Student: The target is bacterial GDP-mannose pyrophosphatase: MRPWKTVRRRTLLDLGKYLTVESHAVELPDGRVIQDWPWLVMPEYVNVVAVTKDGEFLCFRQTKYAIAGTSLAPVGGYLEEGEKPLAAAKRELLEETGYEAEDWTHLGSYRVDGNRGAGTAHLFLARDVRRVAEARKDDLEEQELVRLSLAEIESALARGEFKVLAWATVVALALLRMEEIR

The starting minibinder is: MDYEDEDLKYGFSNYEFNGYIYLSFSYSKPNGKIYVFTFRIPADTDDYEEDYQKAKEEYLKRVEKLK

Here is the predicted structure of the unmutated complex.
């Protein structure tokens, strides 16, 4: 099974760091070329499930433009220029909550859209997180920190309260990994 | 500043937040497990290189226990 090749790419729309829309000409293994294959260039991001030693999950209740009402969310944010995923995960945890951890698990890195790219999500579990600083207050104006027990986060996941695909995924993978250790 | 060892087993990053520089060293194992050791120094330190080397030395001592 051989990958398709990018023969040519051209920019259709450039919105800077948020989104570039491209058109690709792609060559299949048999030599056929598909013209005008759409591709989305978007920033990579991280999501972190953070669990205290007492078993509390640090989440946020927040809004998102694409979601009616509110959603639960894990820690997360975009990578900065040149930043590695783990560095971004540690930075976002520290900035958003004031917490850090020594015990991390990389749960996986996933292409957001298998046909159009749309960036990569890097998913982490941080255990035994502890508070070492005040959270960045201005970054939290649009969100409310909530602490969930294991039963509460399992119920929230089952009811669909994590309404962004990567958010539901990182919670599910974290819970799966934690169950393997029980 | 942020970099990784070429074998991807050892990593380092730093980040300034609220008047401190967080020097963060990581050791990655197969299966996705990562051990992170973070050392906090004042952002206005007189000798960053000396503080970095002290932190790295402590990190390496801790990593030896994980091998």

Tutor: All structures and binding effects here are computed estimates, untested by experiment.

Student: Does S24M/N31R weaken the predicted interaction with the target?

Tutor: Yes, it does. The binder's Ser24 hydrogen-bonds to target Lys90, whereas methionine only packs against Lys90 and Ala87. Binder Arg31 gains a salt bridge to target Glu180 but sits near the like-charged Arg177. Either substitution could be responsible.

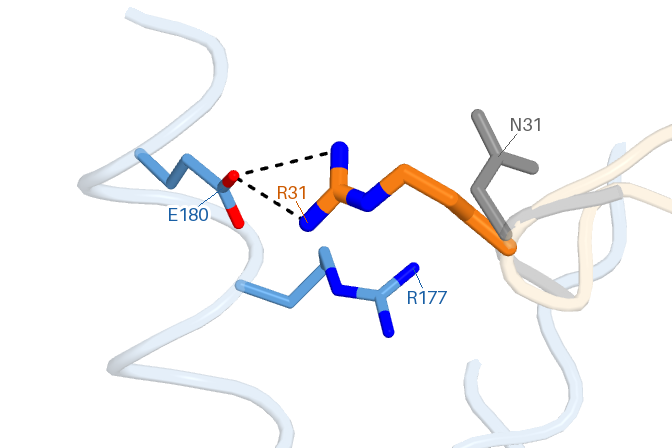
N31R beside target Arg177 and Glu180, with the old side chain gray, the new one orange and target residues blue. Each close-up shows one of several predicted models, with close polar atoms joined by dashes; some don't hold up in repeat predictions, and the text doesn't count them.

Student: How does S13A/F17I compare with the running best in predicted affinity?

Tutor: It falls far short, with no reliable bound model. On the binder's first strand, Ser13 loses the hydroxyl that bonds to target Lys90, and Phe17 loses the ring that lies against target Leu94, Glu95, Ala133 and Arg136. Both losses may matter.

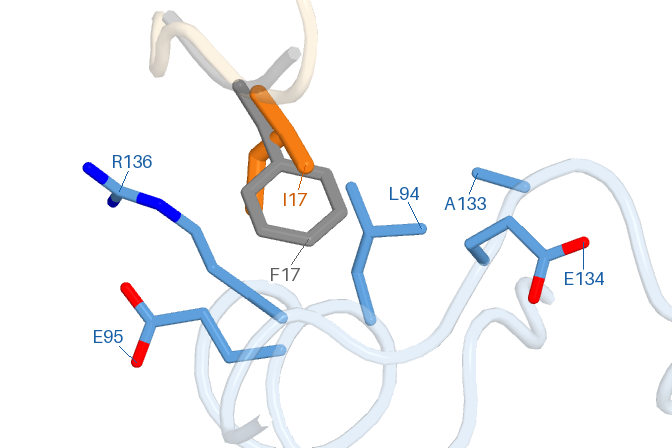
F17I near target Leu94, Glu95 and Arg136.

Student: I'm tempted to drop D2E/S24E. Would I miss a better binder?

Tutor: No, predicted binding declines sharply, and the placement becomes uncertain. Binder Asp2 has no lasting target contact to lose. Glutamate at 24 might seem to suit target Lys90, but may be too long for the space serine occupies.

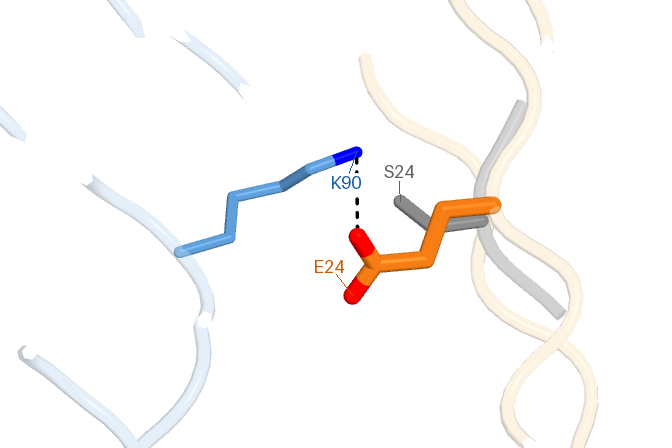
S24E beside target Lys90.

Student: Does D7N/K56R weaken the modeled interaction?

Tutor: No, it is essentially unaffected. Neither the binder's loop position 7 nor its helix position 56 consistently touches the target, before or after. The starting design remains the running best.

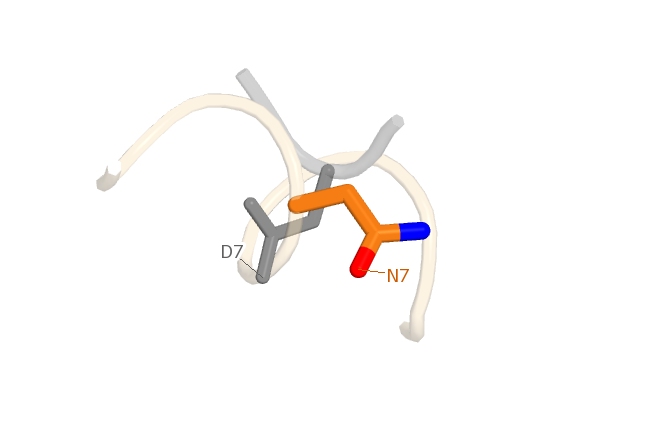
D7N, with no target residue close enough to draw.

Student: Where does D2Y/I34V stand against the running best?

Tutor: It is predicted to bind less well. On the binder's third strand, Val34 keeps the backbone pairing with target Trp104 but loses isoleucine's packing against Leu86 and Trp104. Binder Tyr2 reaches target Leu86, His106 and Phe124, which apparently does not compensate.

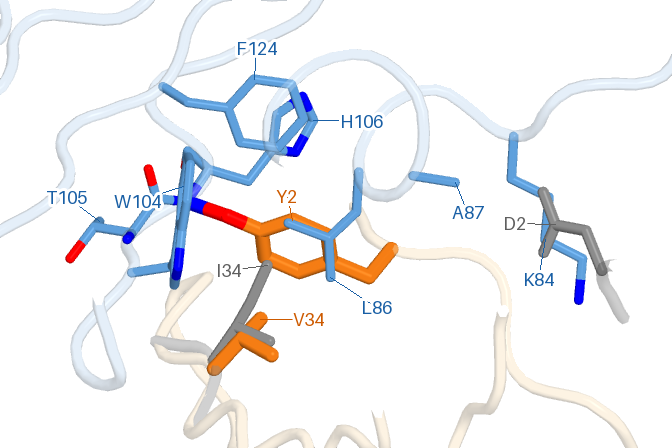
I34V and D2Y near target Leu86, Trp104, His106 and Phe124.

Student: Would dropping S26D/D51N mean missing a better binder?

Tutor: Yes, keep it; predicted binding improves, making it the running best. On the binder's second strand, Ser26 only grazes target Leu86, while aspartate packs against it and forms a salt bridge with Lys90. That plausibly outweighs binder Tyr15 losing contact with target Glu95, although D51N, away from the interface, could contribute.

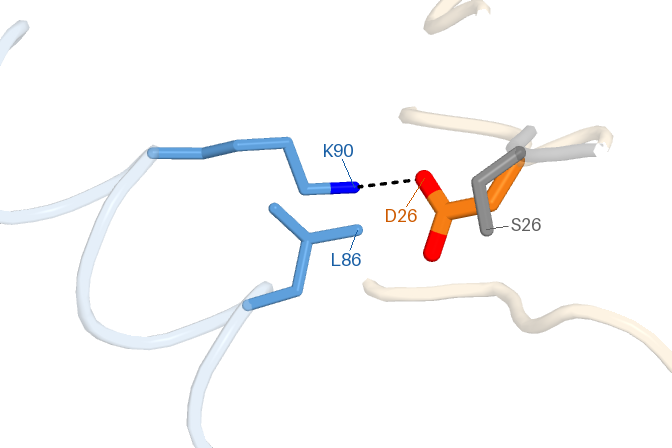
S26D beside target Leu86 and Lys90.

Student: Does F17L/Y22F weaken the predicted interaction?

Tutor: Yes, greatly. Binder Leu17 retains target Leu94 and Arg136 but loses Glu95, Ala133 and Ala135. Binder Phe22, lacking tyrosine's hydroxyl, keeps Leu94 but loses Glu100. Both cover less of the target, which probably explains the decline.

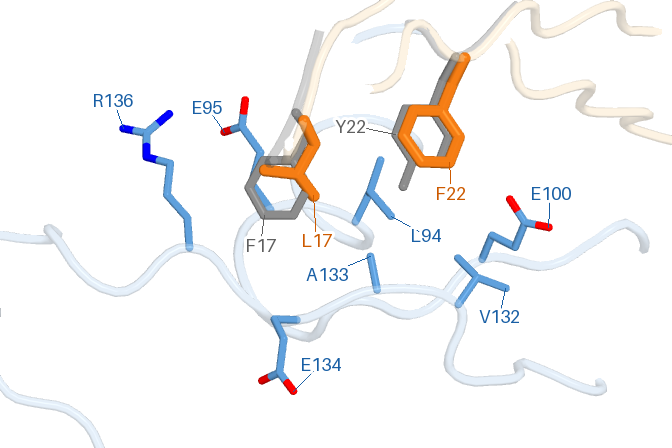
F17L and Y22F near target Leu94, Glu95, Glu100 and Arg136.

Student: How does F17Q/R40Q compare with the running best?

Tutor: Its predicted affinity is much lower. Binder Gln17 hydrogen-bonds to the target backbone at Leu94 and Glu134, but gives up packing on Ala133, Ala135 and Arg136. Binder Arg40 bonds to the backbone of target Val132, which the shorter glutamine only brushes. The new polar contacts seem a poor exchange.

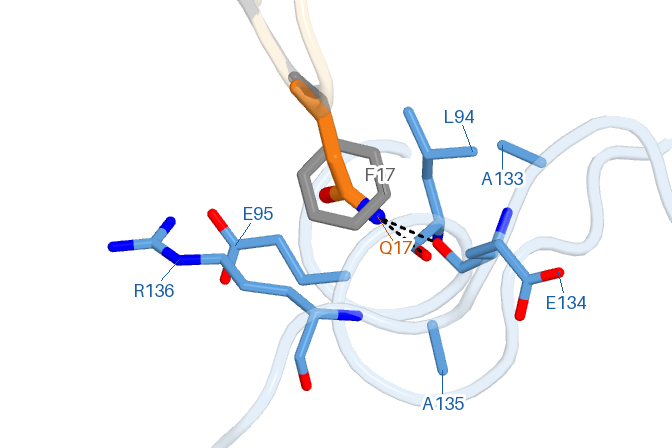
F17Q near target Leu94, Glu95 and Glu134.

Student: Would I miss a better binder by leaving out S13P/R40P?

Tutor: No, it is predicted to be far worse, with no dependable bound arrangement. Proline cannot supply the bonds from binder Ser13 to target Lys90 or binder Arg40 to target Val132. Lacking a backbone amide hydrogen, it may also disrupt both strands.

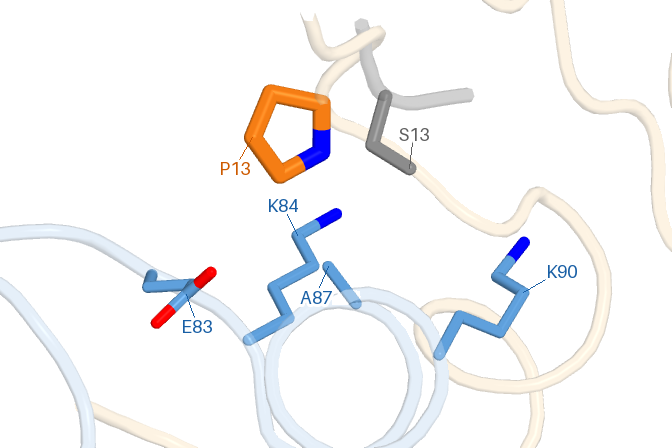
S13P near target Ala87 and Lys90.

Student: Does F17H/V36I weaken the modeled interaction?

Tutor: Yes, it does. Binder His17 keeps much of phenylalanine's packing and bonds to the backbone of target Glu134, but loses Ala133 and Ala135. Binder Ile36 trades side-chain packing on target Glu102 for Leu86. The salt bridge from binder Asp26 to target Lys90 also disappears, perhaps because the larger neighbor disturbs it.

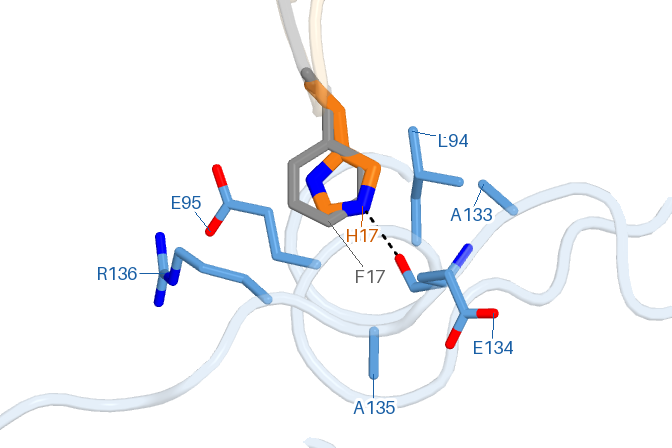
F17H near target Leu94, Glu95, Glu134 and Arg136.

Student: How does F17R/K33F measure up to the running best?

Tutor: It falls far short in predicted binding, and its position is unresolved. Binder Arg17 would bring positive charge near target Arg136, while binder Phe33 cannot keep lysine's salt bridge to target Asp103. Their effects cannot be separated.

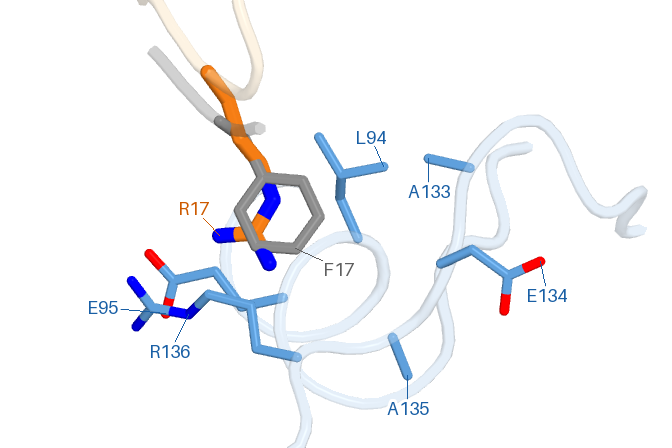
F17R near target Leu94, Glu95 and Arg136.

Student: I'm inclined to drop Y22V/V36L. Would that cost me a better binder?

Tutor: No, predicted binding drops steeply, with no trustworthy complex. Valine is probably too short to replace binder Tyr22 against target Leu94 and Glu100. Leucine may fit poorly where binder Val36 nestles among target Lys90, Glu102 and Trp104.

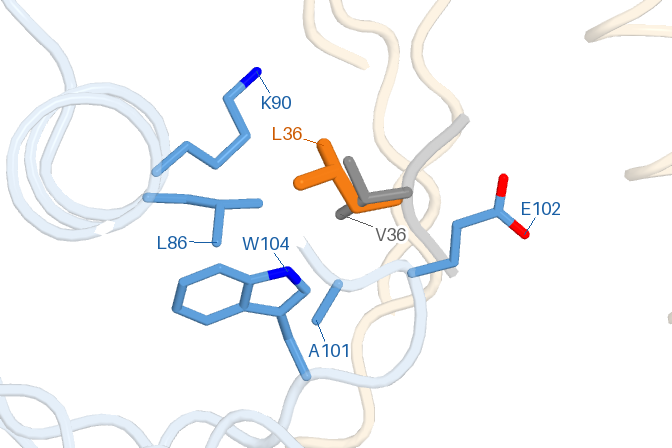
V36L near target Lys90, Glu102 and Trp104.

Student: Does K29M/K33N weaken the predicted interaction?

Tutor: No, it tightens, and this becomes the running best. Binder Lys33 pairs with target Asp103 but also lies near the positive Arg127. Neutral asparagine gives up both and hydrogen-bonds to target Thr105, possibly a better trade. Binder Tyr35 gains packing on target Glu102, while binder Ser13 loses its bond to Lys90. Position 29 makes no persistent contact, though K29M may help indirectly.

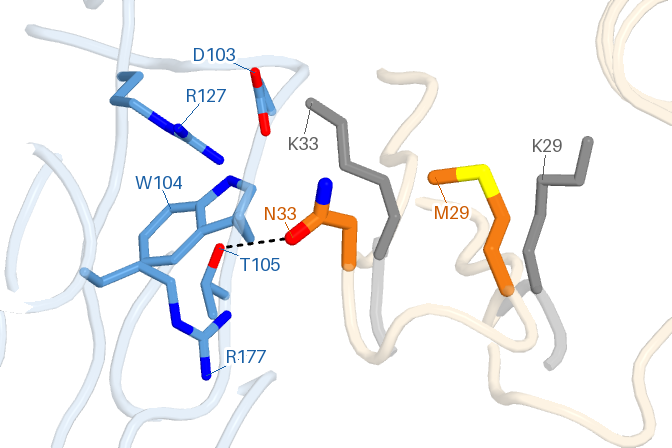
K33N and K29M, with target Asp103, Thr105 and Arg127.

Student: How does F17I/V36A compare with the running best?

Tutor: It is predicted to bind far more weakly. Binder Ile17 holds target Leu94 and Glu95 but loses the loop residues Ala133, Ala135 and Arg136. Binder Ala36 keeps its backbone pairing with target Glu102 and none of valine's packing. Both side chains appear to leave space unfilled.

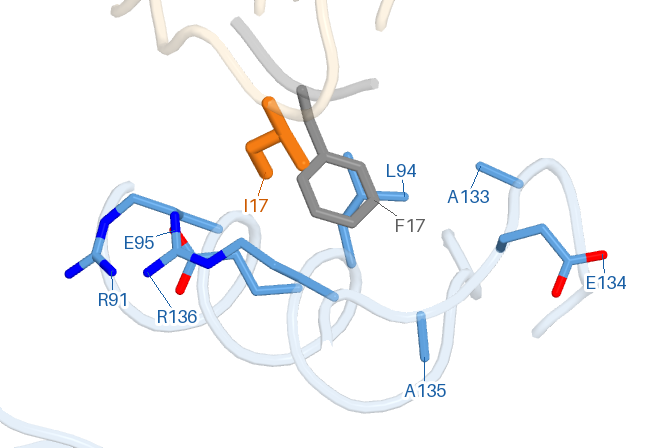
F17I near target Leu94, Glu95, Ala135 and Arg136.

Student: Would discarding S13A/V36F mean missing a better binder?

Tutor: No, the prediction is much worse, with no convincing bound model. Binder Ser13 makes only slight contact in the running best, so suspicion falls on the bulky Phe36 crowding target Lys90 and Trp104, although S13A may contribute.

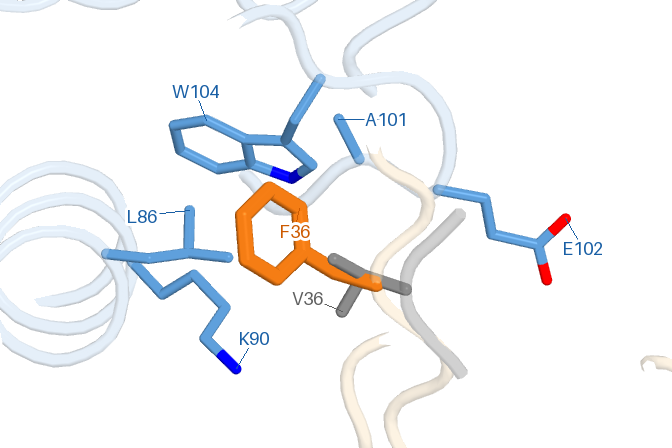
V36F overlaid on the earlier design's pose, near target Lys90, Glu102 and Trp104.

Student: Does F17W/S24I weaken the modeled interaction?

Tutor: Yes, severely, and no clear placement emerges. Tryptophan may be too large for the site binder Phe17 occupies, and isoleucine cannot make binder Ser24's hydrogen bond to target Lys90.

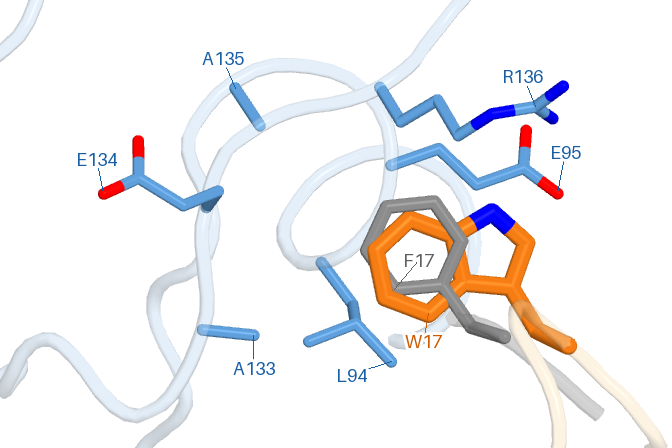
F17W near target Leu94, Glu95 and Arg136.

Student: How does D7N/N14Q compare with the running best?

Tutor: It outperforms it in predicted affinity and is carried forward. Neither binder position steadily touches the target, so direct contacts do not explain the gain. Elsewhere, binder Ser13 regains its bond to target Lys90, and binder Gly32 pairs with the backbone of target His106. The earlier D7N/K56R made little difference, which hints at N14Q, but the background differs.

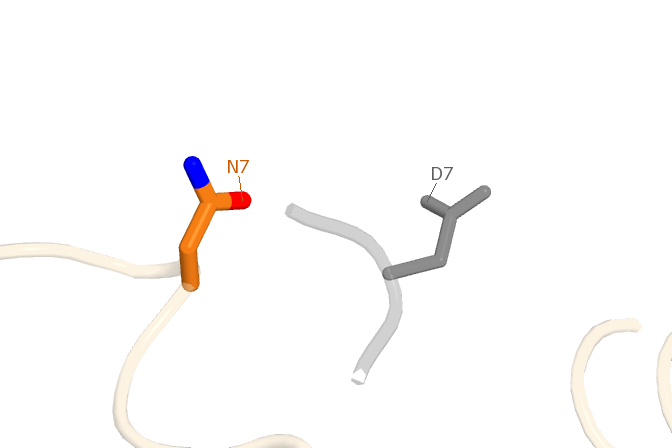
D7N with the old binder overlaid on the new pose, and no target residue close enough to draw.

Student: Which design is best overall?

Tutor: The one carrying D7N/N14Q/S26D/K29M/K33N/D51N, which has a confidently modeled interface and is predicted to bind far better than the start: MDYEDENLKYGFSQYEFNGYIYLSFDYSMPNGNIYVFTFRIPADTDDYEENYQKAKEEYLKRVEKLK

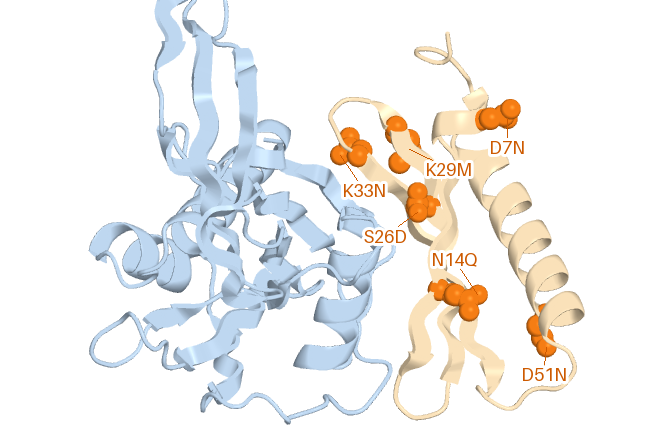
The final complex, with the target pale blue, the binder pale orange and side chains that differ from the start as orange spheres.

Student: What does this target want from a binder?

Tutor: The predictions favor a strand that pairs, through binder positions 32, 34 and 36, with the backbone of target His106, Trp104 and Glu102. Isoleucine at 34 and valine at 36 supply compact hydrophobic packing, and neutral asparagine suits 33. Around target Lys90, they favor small polar partners: binder Ser13, Ser24 and the negatively charged Asp26. Binder Tyr15, Phe17 and Tyr22 cover target Leu94 with aromatic rings, Phe17 also reaching the loop at Arg136, while binder Arg40 bonds to the backbone of target Val132.

They disfavor replacing Phe17, enlarging Ser24, resizing Val36, shrinking Ile34 and putting proline in the strands. Since every trial pairs two substitutions, each preference is an inference, best supported where it recurs, as at binder positions 17, 24 and 36.